# Nanobody design against a spore coat protein

The target is a spore coat protein, represented here by a short chain that may be a single domain of it. The site is largely helical and mixes charged and polar side chains with exposed aliphatic ones. The binder is a nanobody (VHH) of 121 residues.

Target sequence: MNQLTIRELTMMEDELRAEQITGKTLNWCASQCQDTSTRELLEQMAEQHQLRIAELSQYFNRTNHVQ

Starting nanobody: QVQLVESGGGLVQAGDSLRLSCAASGLISSINVMGWFRQAPGREREFVASISKSGRSSYGTDSVKGRFAISRDNAKNTMYLQMNSLKPEDTAVYYCAALDVNSPRPGYMYWGQGTQVTVSS

Residues are numbered sequentially along each chain, without an antibody numbering scheme. All structures and binding effects described here are computed, so however plausible, they remain unmeasured predictions.

At the start, the nanobody's CDR1 and CDR2 hydrogen-bond to target E47, its CDR3 reaches target L16, R17 and Q20, and its framework residues F37 and F47 lie against target Q58. Each round mutates the binder and compares the result with the parent sequence, the best design up to that point.

## Round 1: S54Q + P106H

Binder S54 in CDR2 hydrogen-bonds to target E47, while P106 in CDR3 rests on target L16 and R17. Replacing both is predicted to be very harmful, and the starting design remains the parent sequence.

The variant has no reliable binding pose. Glutamine may be too long for the serine's hydrogen bond, and losing proline may loosen the loop, but the two effects cannot be separated.

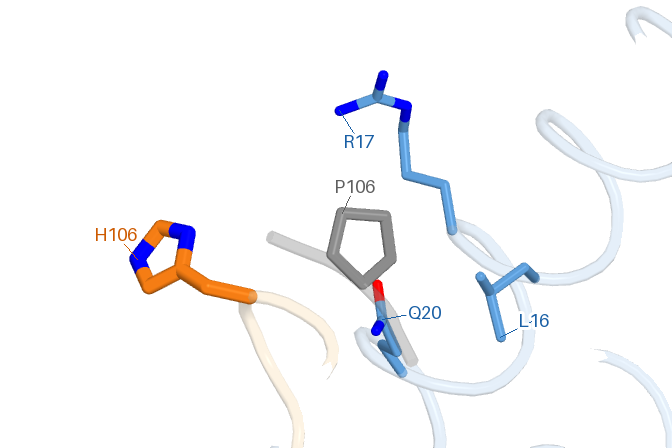
P106H near target L16, R17 and Q20, with the old side chain in gray, the new one in orange and target residues in blue. Here and below, any dashes link polar atoms that lie close in one sampled model; the discussion ignores those that don't recur across predictions.

## Round 2: S50V

Binder S50 in CDR2 only grazes target L51 and A54. The valine variant scores above the starting design and becomes the parent sequence.

V50 packs against target A54, as binder V33 and L99 now do, and binder S58 gains a hydrogen bond to target E55. Binder V33 leaves target Q50 and L51, and binder E44 stops packing on target R62. A small hydrophobic side chain probably covers the alanine's methyl group better than a hydroxyl can.

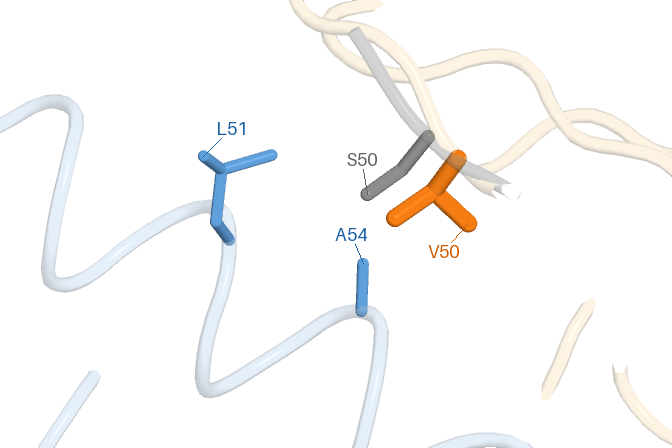
S50V beside target L51 and A54.

## Round 3: N102D + Y108G

Both positions are in CDR3. Binder N102 lies against target K24. Binder Y108 packs on target A54, S57 and Q58, hydrogen-bonds to the backbone of A54, and makes a backbone hydrogen bond with target N61. The pair is predicted to diminish binding and is dropped.

The pose shifts, leaving D102 scarcely in contact with target K24 despite their opposite charges, and G108 only brushing target Q20. Loss of the tyrosine's contacts is a likely cause, although the aspartate may contribute.

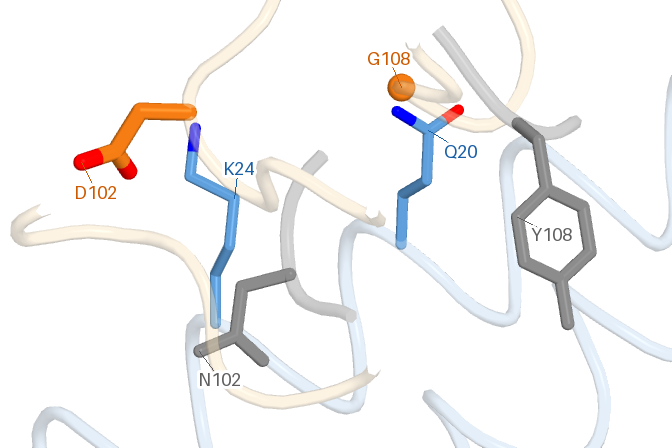
N102D + Y108G with target Q20 and K24, the old binder superimposed on the new pose.

## Round 4: Y108G + Y110F

Binder Y108 again gives up the ring that lies on target A54, S57 and Q58, this time alongside a change at Y110, a CDR3 residue with no persistent target contact. The variant is inferior by the score, so the parent sequence stays.

F110 makes no lasting contact either. The nanobody shifts, with V33 and V50 leaving target A54 and V33 and L99 meeting target Q50. The resemblance to round 3 points toward the shared Y108G mutation.

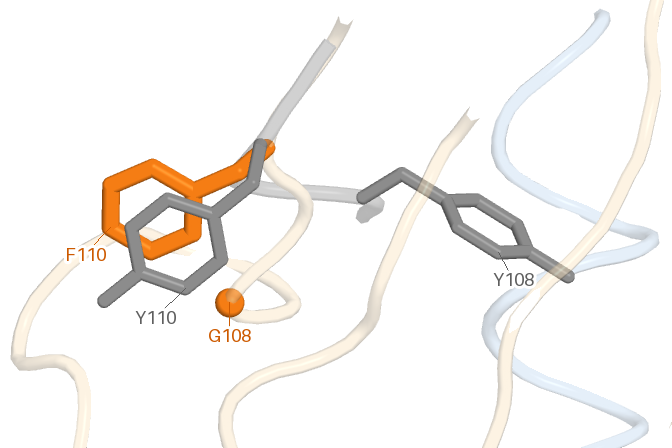
Y108G + Y110F, with the old binder superimposed on the new pose and no target residue near enough to draw.

## Round 5: S52L

Binder S52 in CDR2 hydrogen-bonds to target E47. Leucine here is predicted to stabilize the complex, and the parent sequence now carries S50V + S52L.

L52 packs against target E47, Q50 and L51. Covering the target's leucine and the carbon portions of its polar neighbors apparently outweighs the serine's hydrogen bond. It also seems to offset losses nearby, including binder R56 on target Q48 and binder L99 on target A54.

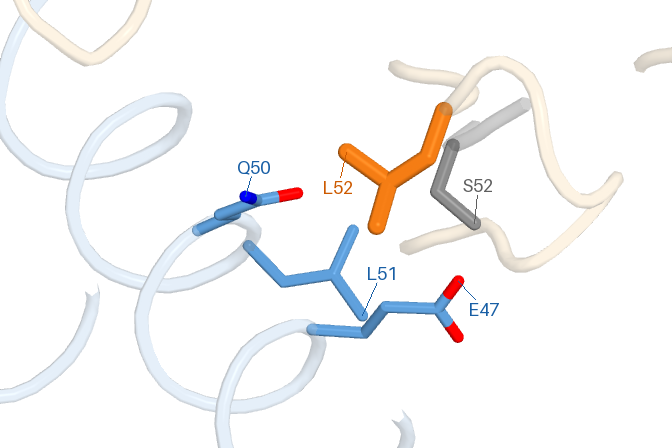
S52L with target E47, Q50 and L51.

## Round 6: Y108L

Binder Y108, which spans target A54, S57, Q58 and N61, becomes leucine. This variant scores far below the parent sequence and is discarded.

No dependable pose emerges. Leucine is hydrophobic but lacks both the flat ring and the hydroxyl that can bond to the target backbone, which suggests that hydrophobicity alone is insufficient here.

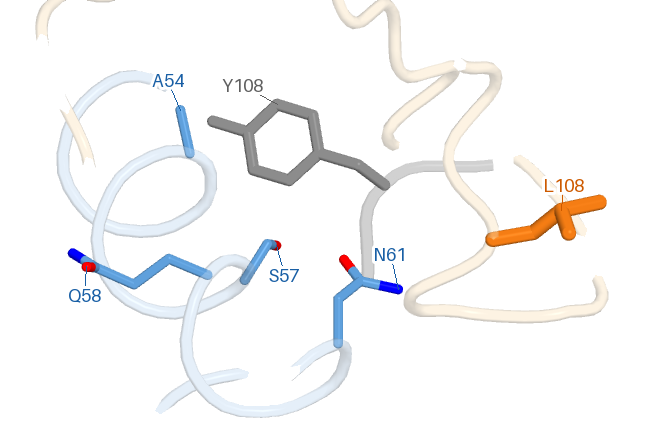
Y108L superimposed on the parent pose, with target A54, S57, Q58 and N61.

## Round 7: P104T + G107Y

In CDR3, binder P104 makes a backbone hydrogen bond with target R17, and G107 lightly touches target S57, F60 and N61. Together the mutations are predicted to be harmful, and neither is kept.

Y107 hydrogen-bonds to target E13 and packs on target F60, but binder P106 loses its own contact with F60, and T104 has no steady partner. The new contacts may come at the cost of the loop's shape, which either mutation could disturb.

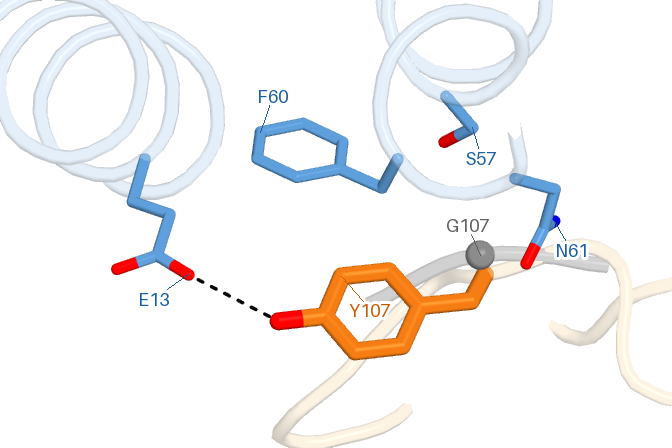
G107Y with target E13, S57, F60 and N61.

## Round 8: Y108G

Glycine alone now replaces binder Y108, removing the side chain that covers target A54, S57 and Q58. The mutation is predicted to diminish binding sharply and is not retained.

The model finds no convincing pose. This isolates Y108G as damaging on the current parent sequence and supports its suspected role in rounds 3 and 4, where the parent still had S52 and the penalty was smaller.

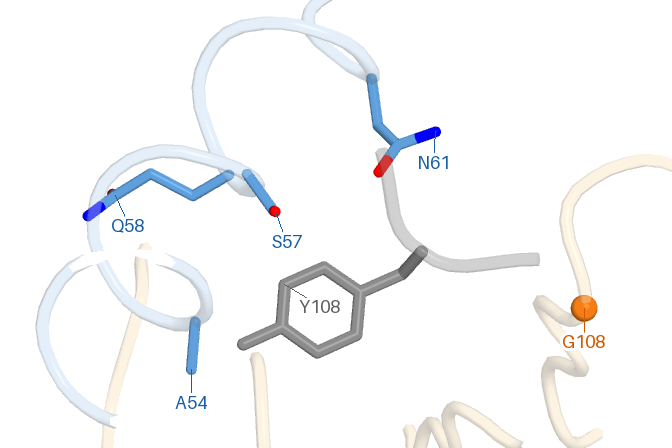
Y108G overlaid on the parent pose, with target A54, S57, Q58 and N61.

## Round 9: Y108V

Valine takes the place of binder Y108 and its ring against target A54, S57 and Q58. By the score the result is greatly inferior, leaving the parent sequence unchanged.

The binding pose is again unresolved. A short, branched side chain presumably cannot span the same surface or supply the hydrogen bond to the target A54 backbone.

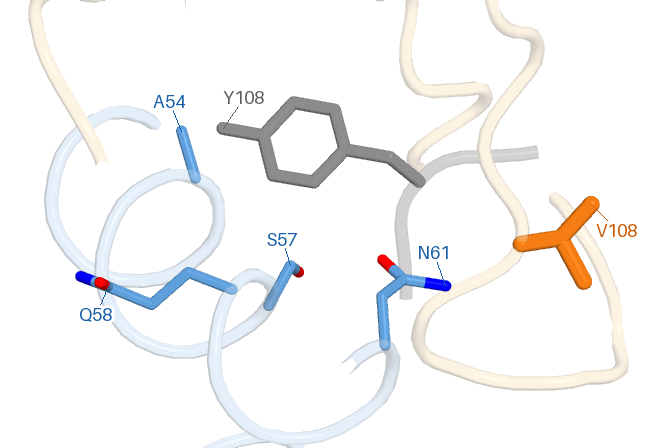
Y108V placed on the parent pose, with target A54, S57, Q58 and N61.

## Round 10: R56Y + G107I

Binder R56 in CDR2 hydrogen-bonds to the backbone of target Q44 and packs on target E47. Binder G107 sits loosely by target S57, F60 and N61. The combination is predicted to destabilize the complex substantially and is set aside.

Y56 instead hydrogen-bonds to target Q48 and packs on Q48 and L51. I107 contacts target F60, while binder P106 moves from F60 to target I53. Removing a positive charge beside target E47 could be costly, as could crowding the CDR3 loop.

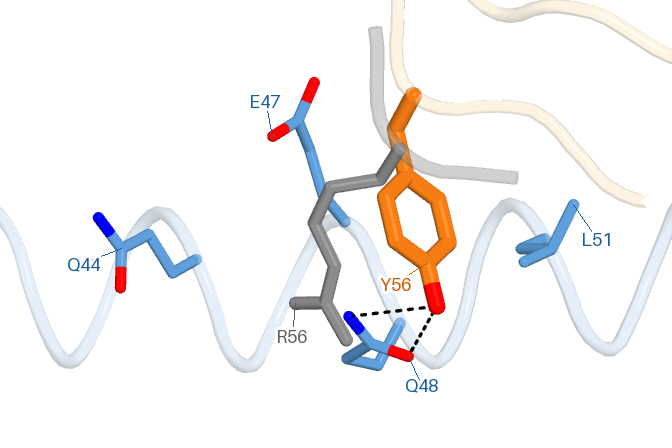
R56Y with target Q44, E47, Q48 and L51.

## Round 11: L52T + Y108G

Binder L52 covers target E47, Q50 and L51, and binder Y108 covers target A54, S57 and Q58. Shrinking both gives a variant that scores far below the parent sequence, which is retained.

No trustworthy pose is found. Since Y108G has this effect by itself, the round says little about threonine at binder position 52.

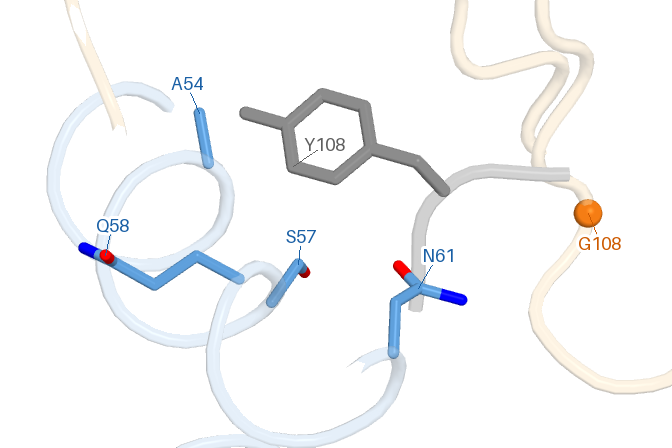
Y108G overlaid on the parent pose, near target A54, S57, Q58 and N61.

## Round 12: S54G + Y108D

Binder S54 hydrogen-bonds to target E47, and binder Y108 to the target A54 backbone. This pair is predicted to be strongly harmful and goes no further.

The model cannot place the nanobody with confidence. Aspartate puts a charge where a ring had packed, and glycine removes the serine hydroxyl. The other Y108 variants suggest that losing the tyrosine could be enough to explain the result.

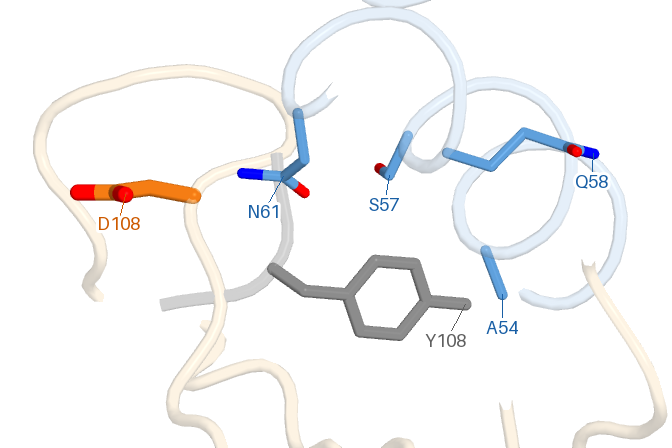
Y108D superimposed on the parent pose, with target A54, S57, Q58 and N61.

## Round 13: L52V + S58R

In CDR2, binder L52 lies across target E47, Q50 and L51, and binder S58 hydrogen-bonds to target E55. The double mutant is inferior by the score and is not adopted.

R58 forms a salt bridge with target E55, hydrogen-bonds to Q48 and packs on L51 and E55. The shorter V52 reaches only target L51. The lost packing may outweigh an exposed salt bridge, though neither mutation is tested alone.

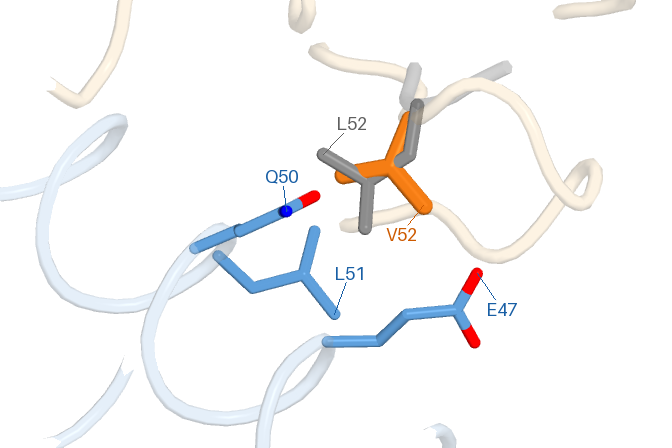
L52V with target E47, Q50 and L51.

## Round 14: S103P

Binder S103 in CDR3 makes a backbone hydrogen bond with target Q20. Proline here is predicted to destabilize the complex severely, so serine stays.

The variant yields no credible pose. Proline has no backbone NH to donate and restricts the chain's geometry. Placed directly before binder P104, it may prevent the loop from meeting target Q20.

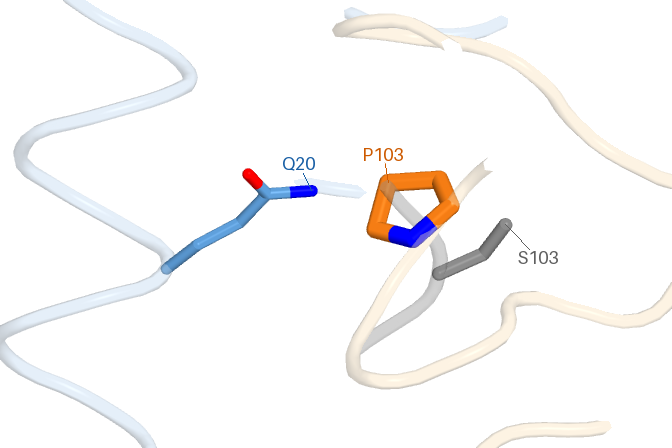
S103P beside target Q20.

## Round 15: G107L

Binder G107 makes only glancing contact with target S57, F60 and N61. Leucine scores far below glycine, and the parent sequence stands.

L107 packs on target F60, and binder P106 leaves F60 for target L16 and S57. Binder Y108 also loses its backbone hydrogen bond with target N61. Every larger residue tried at position 107 takes over the F60 contact from P106, suggesting that glycine leaves room for its neighbors to sit favorably.

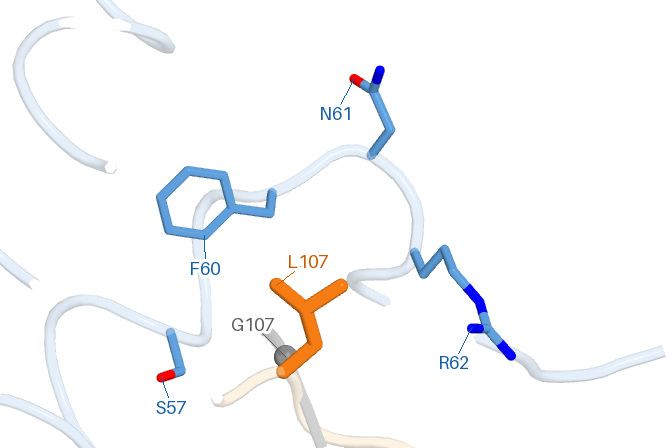
G107L with target S57, F60, N61 and R62.

## Round 16: L52F + S57T

Binder L52 packs against target E47, Q50 and L51, while binder S57, also in CDR2, just brushes target L51. The two mutations are predicted to diminish binding greatly and are discarded.

The pose shifts. F52 keeps only target E47, and T57 has no consistent contact. Binder F47 loses its packing on target Q58, as does binder V50 on target A54. The rigid phenyl ring may fit poorly in the leucine's space, but a contribution from threonine cannot be excluded.

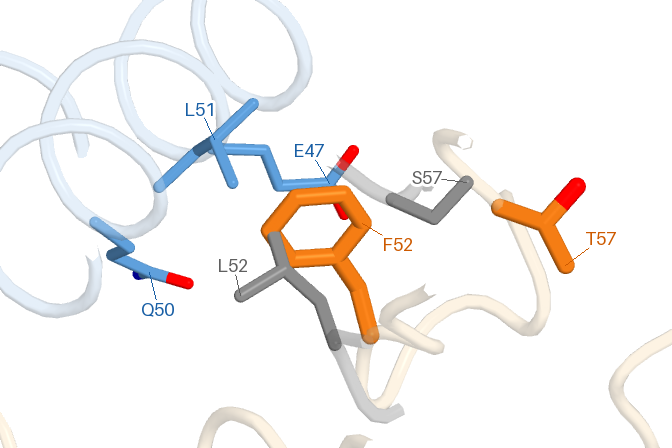
L52F + S57T with target E47, Q50 and L51.

## Round 17: S57W + D100N

Binder S57 has only marginal contact with target L51, and binder D100 in CDR3 has no steady target contact. The pair is predicted to boost binding and joins the parent sequence.

W57 still only grazes target L51, and N100 remains without a stable partner. The contacts do not explain the gain, and neither mutation can be credited individually.

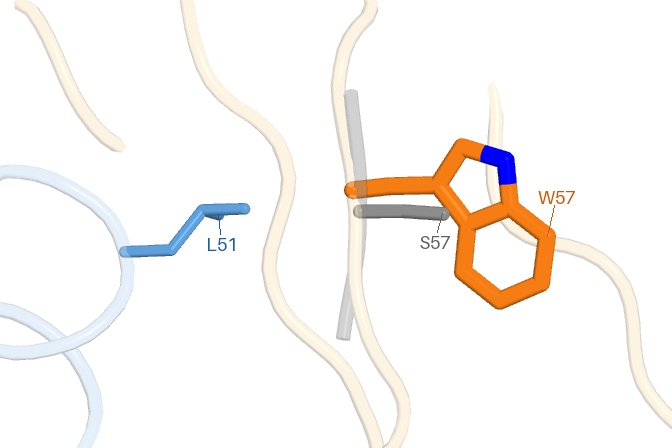
S57W near target L51.

## The best design: S50V + S52L + S57W + D100N

The design from round 17 is the best overall. It scores far above the starting nanobody, and its interface is predicted with confidence.

Final nanobody: QVQLVESGGGLVQAGDSLRLSCAASGLISSINVMGWFRQAPGREREFVAVILKSGRWSYGTDSVKGRFAISRDNAKNTMYLQMNSLKPEDTAVYYCAALNVNSPRPGYMYWGQGTQVTVSS

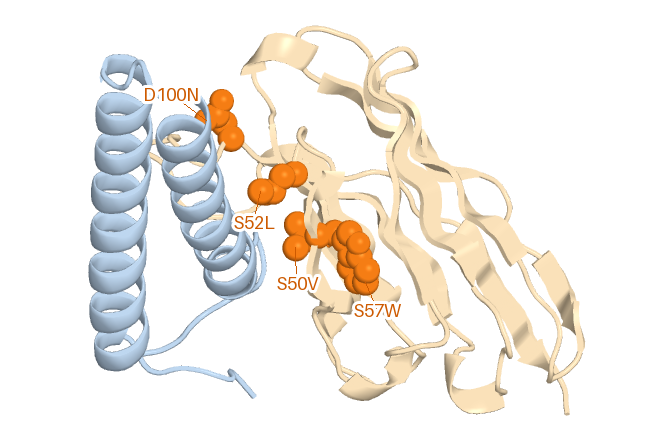
The final complex, with the target in pale blue, the binder in pale orange and the side chains that differ from the start as orange spheres.

## What this target wants from a binder

The predictions favor moderately sized aliphatic side chains in CDR2, with binder V50 on target A54 and binder L52 across target E47, Q50 and L51. Smaller and larger replacements for L52 score lower, though always in combination with another mutation. Beside this patch, target E47 takes a hydrogen bond from binder S54 and a salt bridge from binder R56. Framework residues F37 and F47 supply aromatic packing on target Q58.

In CDR3, the clearest predicted preference is tyrosine at position 108, where it packs on target A54, S57 and Q58 and hydrogen-bonds to the A54 backbone. Glycine, valine and leucine each carry a large penalty as single mutations. Loop shape also appears important, as binder V101, S103 and P104 make backbone hydrogen bonds with target R17 or Q20, and binder P106 rests on target F60.

The predictions argue against proline at binder position 103 and bulky residues in place of binder G107, even when the latter make new contacts. They favor W57 and N100 as a pair, for reasons the modelled contacts leave open.